# Side-chain replacements in a minibinder against a bdelloid U-box protein

A tyrosine on the first helix of the target, a U-box domain-containing protein from Bdelloidea, marked the site addressed by a two-helix, 67-residue minibinder. All structures were modelled, and all effects on binding were computed from them rather than measured.

Target sequence: MSSVDIQQYLICPLTLQLFNDPVTAEDGHTYERKAITEWITQHDTSPVTKKFLSINRLTPNCAIKDAVETFERQQAQRNIQSDVSIADANANG

Starting binder: SERMRLRRVIRRVQRVIRRLRRELRRTERQIREHPERYEELMAKKAAILRQLETLYLILGLLQSLLQ

Predicted complex (target, then binder):
């Protein structure tokens, strides 16, 4: 249950992908920089609140970026462990 | 070490939280002192609170990984 909840905070609501370059807008929500930039260019509004949103006030979200990197490192450790198991099986075969 | 990296990330998140809490207190003071800016300042407060909620959840996850 907890891991499902945290994954939603690591995923951009516009792209539905893990954050790569997360930015926090004036509405207090975090978006992928490229996606929110394109959205504001077309709409001038927050995709969540529908109120005016300025492209000039996007602030990098280092905490979310760090959390995504931590998640990815944890996944890489699991993949390395799985690869070792596969290599052992191949050596036997 | 992975535990050392995780502790550094946790400390960084904690520093961001402390900065936002200071900004929240400043915004709350501004609300009291500038009633003509009420709507603007309340929106700013709400945005800070949303950021803090997310950061506390992220902090909890990171701390659980130390176990």
């Amino acid at each position: 249950m907890s891991s499902v909840d945290i994954q939603q905070y690591l995923i951009c609501p516009l792209t539905l992908q893990l954050f790569n370059d997360p930015v926090t807008a004036e509405d207090g929500h975090t978006y992928e920089r490229k996606a929110i930039t394109e959205w504001i260019t077309q709409h001038d509004t927050s995709p969540v609140t529908k109120k005016f949103l300025s492209i000039n006030r996007l602030t990098p979200n280092c905490a979310i970026k760090d959390a995504v990197e931590t998640f990815e490192r944890q996944q890489a450790q699991r993949n390395i462990q799985s690869d070792v198991s596969i290599a052992d099986a191949n050596a036997n075969g | 070490s992975e535990r050392m990296r995780l502790r550094r990330v946790i400390r960084r998140v904690q520093r961001v939280i402390r900065r936002l809490r200071r900004e929240l207190r400043r915004t709350e003071r501004q609300i009291r002192e500038h009633p003509e800016r009420y709507e603007e300042l309340m929106a700013k407060k709400a945005a800070i609170l949303r950021q803090l909620e997310t950061l506390y959840l992220i902090l909890g996850l990171l701390q659980s990984l130390l176990q």

Each variant was compared with its parent sequence, the best design up to that point.

## 1. Ala47 to Ser

Ala47, on the binder's second helix, grazed target Glu26, Asp27 and Gly28. Serine was a predicted setback and was not kept. The variant could not be placed reliably, but a larger, polar side chain may fit poorly beside this loop.

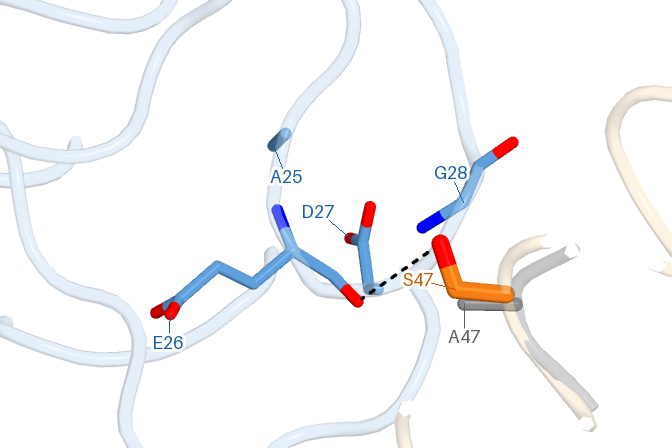
Ala47 to Ser, with the old side chain gray, the new one orange, and target Ala25, Glu26, Asp27 and Gly28 blue. Dashes in these pictures mark polar contacts in a single prediction; a bond that most other predictions lack is treated as absent in the text.

## 2. Arg5 to Lys

Arg5, on the binder's first helix, lay against target Arg73 despite their like charges. Judged against the parent sequence, the lysine variant's predicted hold was looser, so Arg5 stayed. Lysine preserved the charge, and no dependable model was available to explain the loss.

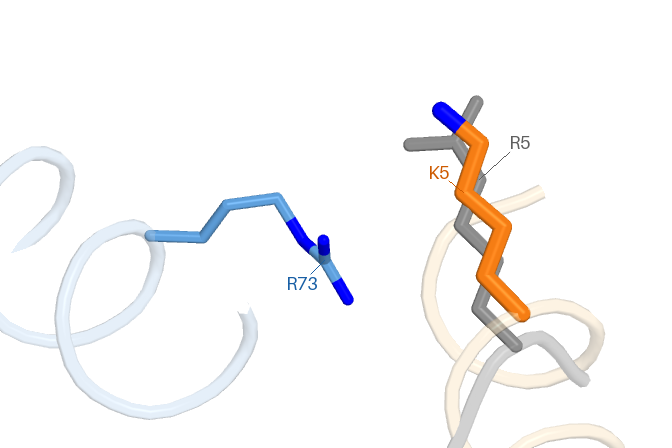
Arg5 to Lys beside target Arg73.

## 3. Ala47 to Asp

This replacement put a carboxylate where binder Ala47 skimmed target Glu26, Asp27 and Gly28. The variant was predicted to underperform the parent sequence by a wide margin and was dropped. Its placement was uncertain, but repulsion from the two acidic target residues could explain why aspartate fared worse than serine.

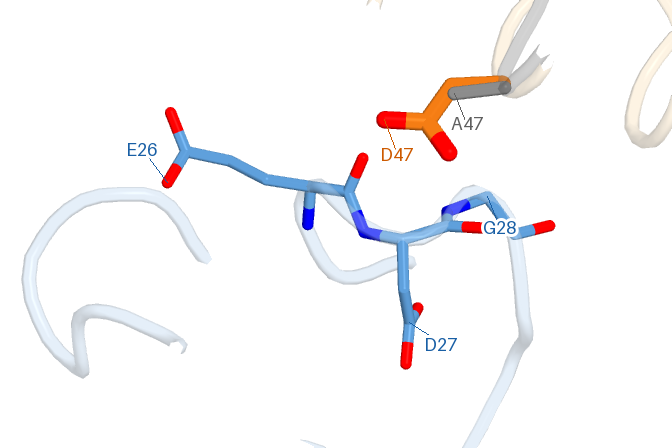
Ala47 to Asp, laid onto the parent's pose, with target Glu26, Asp27 and Gly28.

## 4. Arg50 to Gln and Leu55 to Lys

On the second helix, binder Arg50 hydrogen-bonded to the backbone of target Asp27 and leaned on His29, while binder Leu55 brushed target Ala63. Predicted binding deteriorated sharply, and neither replacement was kept. No reliable complex emerged. The shorter glutamine may have missed the backbone, or lysine may have suited its surroundings poorly.

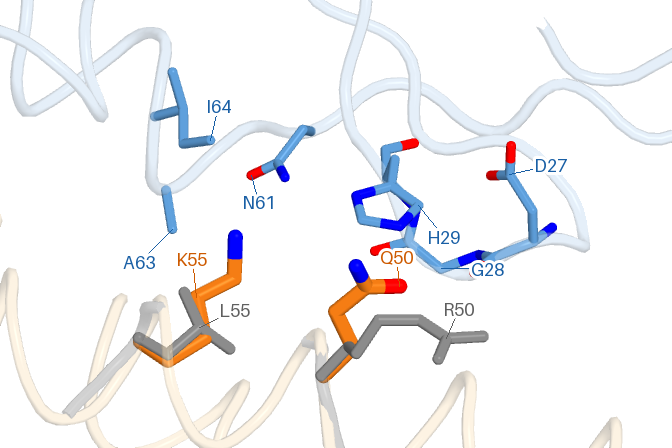
Arg50 to Gln and Leu55 to Lys, laid onto the parent's pose, with target Asp27, His29, Asn61 and Ala63.

## 5. Arg5 to Glu and Leu65 to Lys

Binder Arg5 adjoined target Arg73, and Leu65, near the binder's C-terminus, rested on target Gln74. The pair was a large predicted setback and was discarded. Glutamate might have been expected to attract Arg73, but without a trustworthy structure or separate variants, the loss could not be assigned to either replacement.

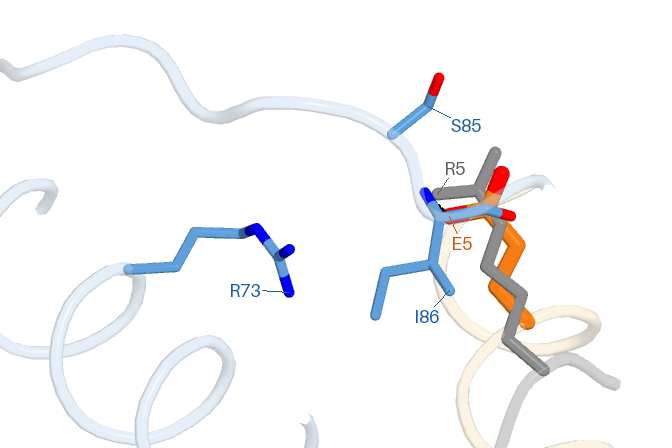
Arg5 to Glu with target Arg73, Ser85 and Ile86.

## 6. Glu2 to Leu and Leu65 to Phe

Glu2, at the start of the binder's first helix, formed a salt bridge with target Arg73, and binder Leu65 met target Gln74. The variant's predicted hold was much looser, so the parent sequence stood. The binding geometry was unresolved. Leucine cannot form a salt bridge, although the bulkier phenylalanine may also have contributed.

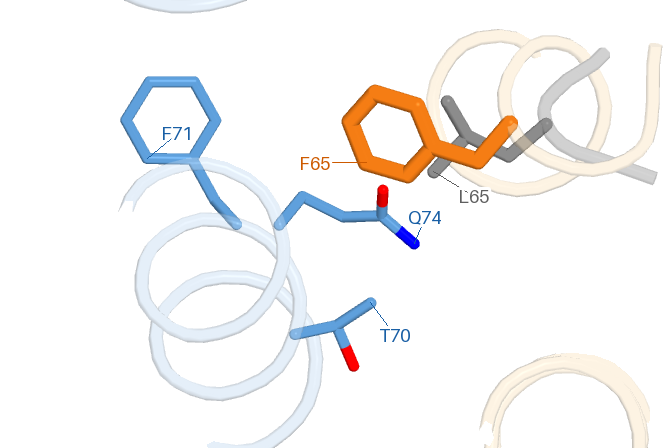
Leu65 to Phe with target Thr70, Phe71 and Gln74.

## 7. Leu6 to Ile and Leu57 to Gln

Binder Leu6, on the first helix, scarcely reached target Thr70, and binder Leu57, on the second, lay against target Tyr9. The variant was predicted to far outperform the parent sequence, and both replacements were carried forward.

Binder Ile6 settled against target Thr70, and Gln57 kept the contact with Tyr9. Binder Glu2 gained packing against target Arg73 and a hydrogen bond to Gln74, while binder Arg5 and Val13 lost their packing against target Arg73 and Ala63, respectively. The first helix may have seated better, or glutamine may have suited the partly polar tyrosine, but neither replacement was isolated.

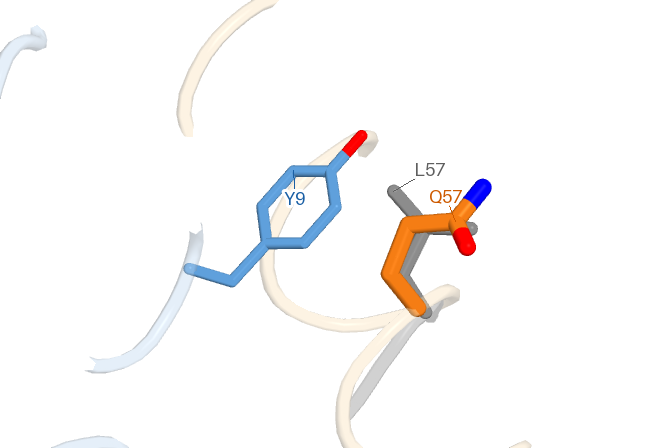
Leu57 to Gln beside target Tyr9.

## 8. Ile6 to Val and Val9 to Phe

Binder Ile6 contacted target Thr70, and binder Val9, one turn along, contacted target Asp66. Predicted binding deteriorated greatly, and the variant was set aside. It could not be positioned with confidence. Valine may have been too short to reach Thr70, or phenylalanine may have crowded Asp66.

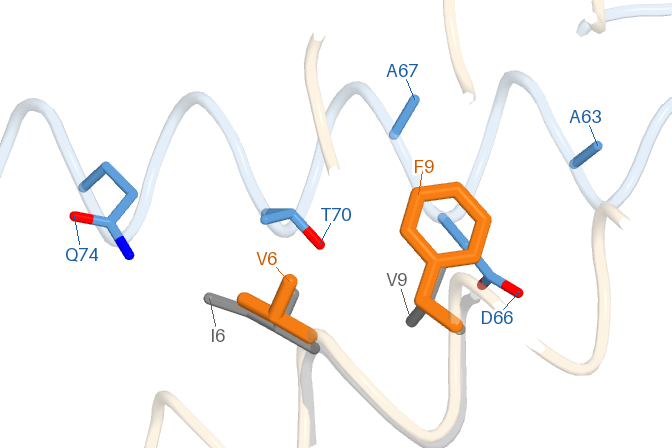
Ile6 to Val and Val9 to Phe with target Ala63, Asp66, Ala67 and Thr70.

## 9. Glu2 to Tyr

Binder Glu2 lay against target Arg73, forming a salt bridge with it and a hydrogen bond with Gln74. Tyrosine was a large predicted setback and was not adopted. It rested on target Gln77 instead, which probably did not make up for the lost interactions.

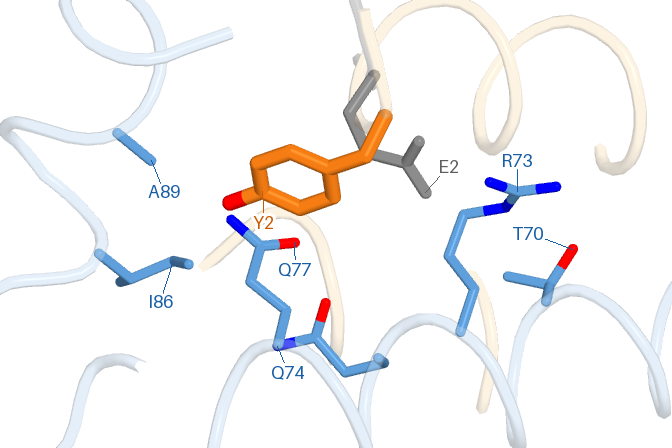
Glu2 to Tyr with target Arg73, Gln74 and Gln77.

## 10. Glu2 to Trp and Leu55 to His

Binder Glu2 engaged target Arg73 and Gln74, whereas binder Leu55 only grazed target Ala63. The variant's predicted hold was neither firmer nor looser, and the parent sequence was retained. Trp2 lay against target Gln74, His55 hydrogen-bonded to target Asn61, and binder Ile58 gained contact with target Tyr9. Together these may have offset the missing salt bridge.

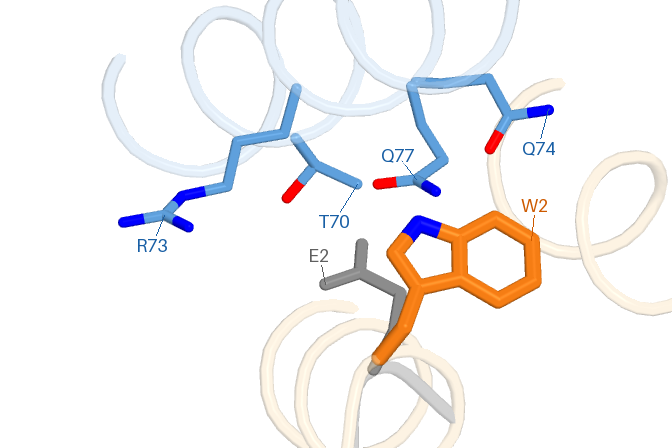
Glu2 to Trp with target Thr70, Arg73, Gln74 and Gln77.

## 11. Glu2 to Met and Arg50 to Lys

Binder Glu2 paired with target Arg73 and Gln74, and binder Arg50 hydrogen-bonded to target His29 and the Asp27 backbone. The variant was predicted to fall far short of the parent sequence and was dropped. Met2 still touched Arg73 and Gln74, and Lys50 touched target Gly28 and His29, but the salt bridge and hydrogen bonds were gone. Packing alone seemed a poor substitute at one or both positions.

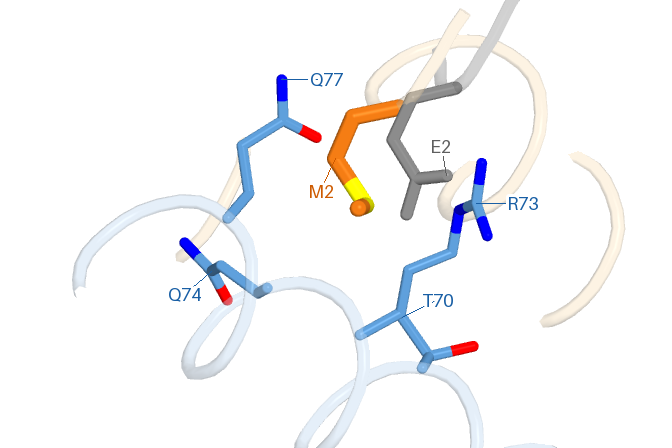
Glu2 to Met with target Thr70, Arg73, Gln74 and Gln77.

## 12. Ala47 to Asn

Binder Ala47 made only glancing contact with target Glu26, Asp27 and Gly28. With asparagine, predicted binding deteriorated, so alanine stayed. Asn47 hydrogen-bonded to the Glu26 backbone and pressed against Asp27 and Gly28, so the contacts alone did not explain the loss. Taken with serine and aspartate, the result suggested that this position preferred a small, nonpolar side chain.

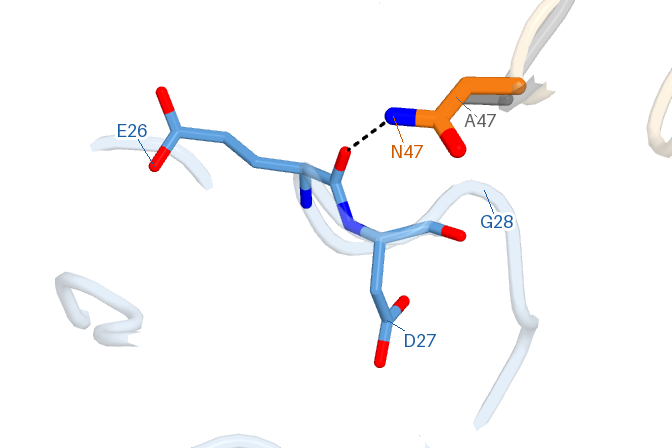
Ala47 to Asn with target Glu26, Asp27 and Gly28.

## 13. Leu61 to Trp

Leu61, on the binder's second helix, contacted target Ile6. Tryptophan was a large predicted improvement and was carried forward. Its ring spanned target Ile6, Ala67, Thr70 and Phe71, although binder Ile6 lost contact with target Thr70 and binder Ile58 with target Ile64. The broad indole probably filled a mostly nonpolar hollow between two target helices that leucine had left partly empty.

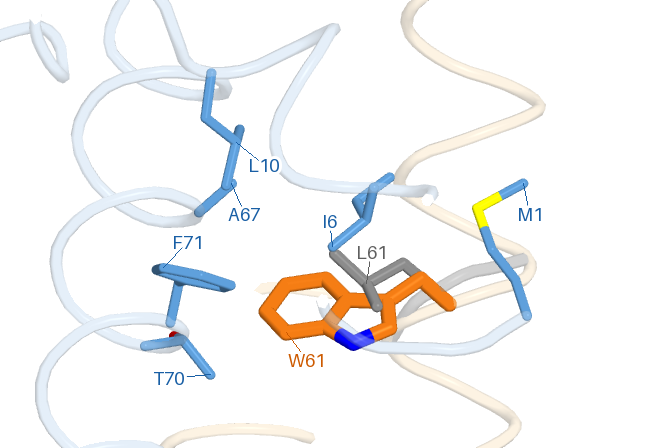
Leu61 to Trp with target Ile6, Leu10, Ala67, Thr70 and Phe71.

## 14. Arg12 to Asn and Trp61 to Leu

Arg12, on the binder's first helix, touched target Cys62 and formed a salt bridge with Asp66, while binder Trp61 covered target Ile6, Ala67, Thr70 and Phe71. The variant's predicted hold was far looser, and neither replacement was kept.

Asn12 hardly reached target Asp66, Leu61 only brushed target Leu10, and binder Ile58 shifted from target Ala67 to Ile64. Given variant 13, removing tryptophan probably explained much of the loss, leaving the cost of the broken salt bridge unknown.

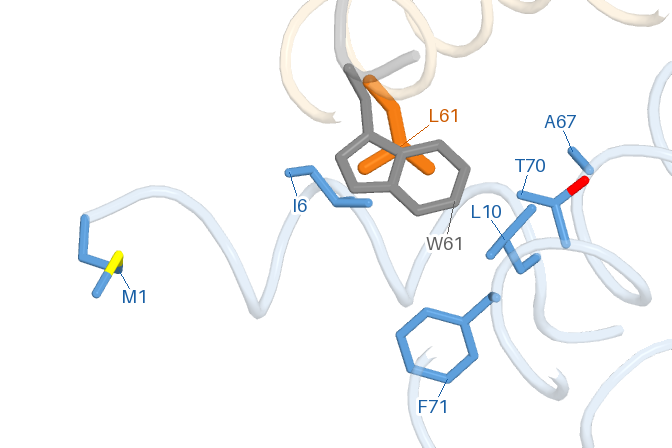
Trp61 to Leu with target Ile6, Leu10, Ala67, Thr70 and Phe71.

## 15. Gln30 to Glu and Gln57 to His

Gln30, on the binder's first helix, had no consistent target contact, while binder Gln57 lay against target Met1 and Tyr9. The variant was predicted to perform like the parent sequence, which was retained. Glu30 remained off the interface, and His57 both touched and hydrogen-bonded to Tyr9 but no longer met Met1, possibly an even exchange.

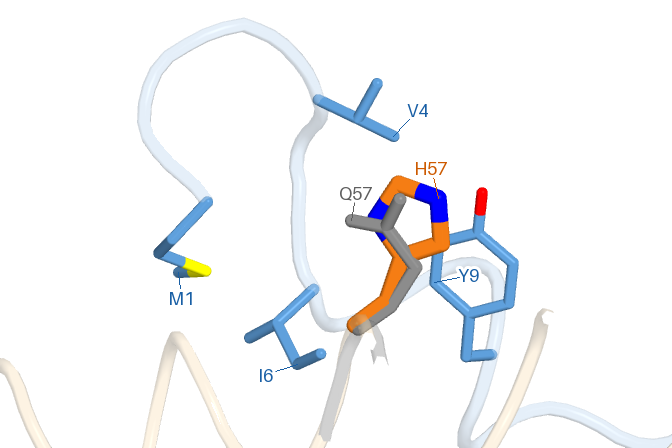
Gln57 to His with target Met1, Val4, Ile6 and Tyr9.

## 16. Gln57 to His

Binder Gln57, in contact with target Met1 and Tyr9, was here replaced alone. Predicted binding remained essentially unchanged, and glutamine stayed. His57 again rested on Tyr9 and hydrogen-bonded to it, suggesting that either polar side chain suited the tyrosine and that Glu30 had mattered little.

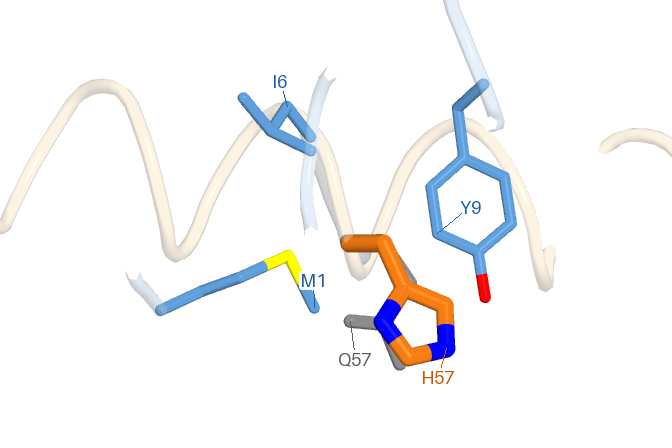
Gln57 to His with target Met1, Ile6 and Tyr9.

## The best design and what the predictions favored

Variant 13 ranked best overall, with predicted binding far better than that of the starting binder. It carried Leu6 to Ile, Leu57 to Gln and Leu61 to Trp.

Final binder: SERMRIRRVIRRVQRVIRRLRRELRRTERQIREHPERYEELMAKKAAILRQLETLYQILGWLQSLLQ

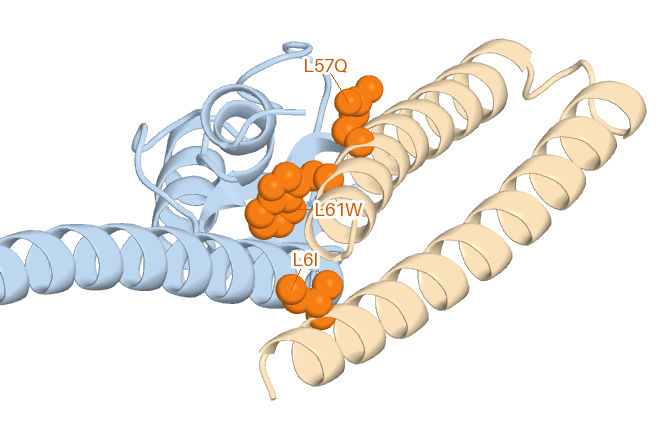
The final complex, with the target pale blue, the binder pale orange, and side chains that differ from the start as orange spheres.

The predictions favored a large aromatic side chain at binder position 61, where tryptophan bridged target Ile6, Ala67, Thr70 and Phe71. Around it, nonpolar binder residues Ile58, Leu62 and Leu65 covered target Leu10, Ala67, Thr70 and Gln74. Target Tyr9 was met by binder Thr54 and by either glutamine or histidine at position 57, although glutamine's advantage over leucine was seen only together with binder Ile6.

Charged binder residues flanked this core: Glu2 at target Arg73 and Gln74, Arg12 at target Asp66, and Arg50 at target His29 and the Asp27 backbone. Only Glu2 among these was replaced alone, and its loss was tolerated only when Trp2 accompanied His55. The predictions favored preserving these polar interactions and avoiding both lysine at binder position 5 and polar replacements for binder Ala47, above all an acidic one beside target Glu26 and Asp27.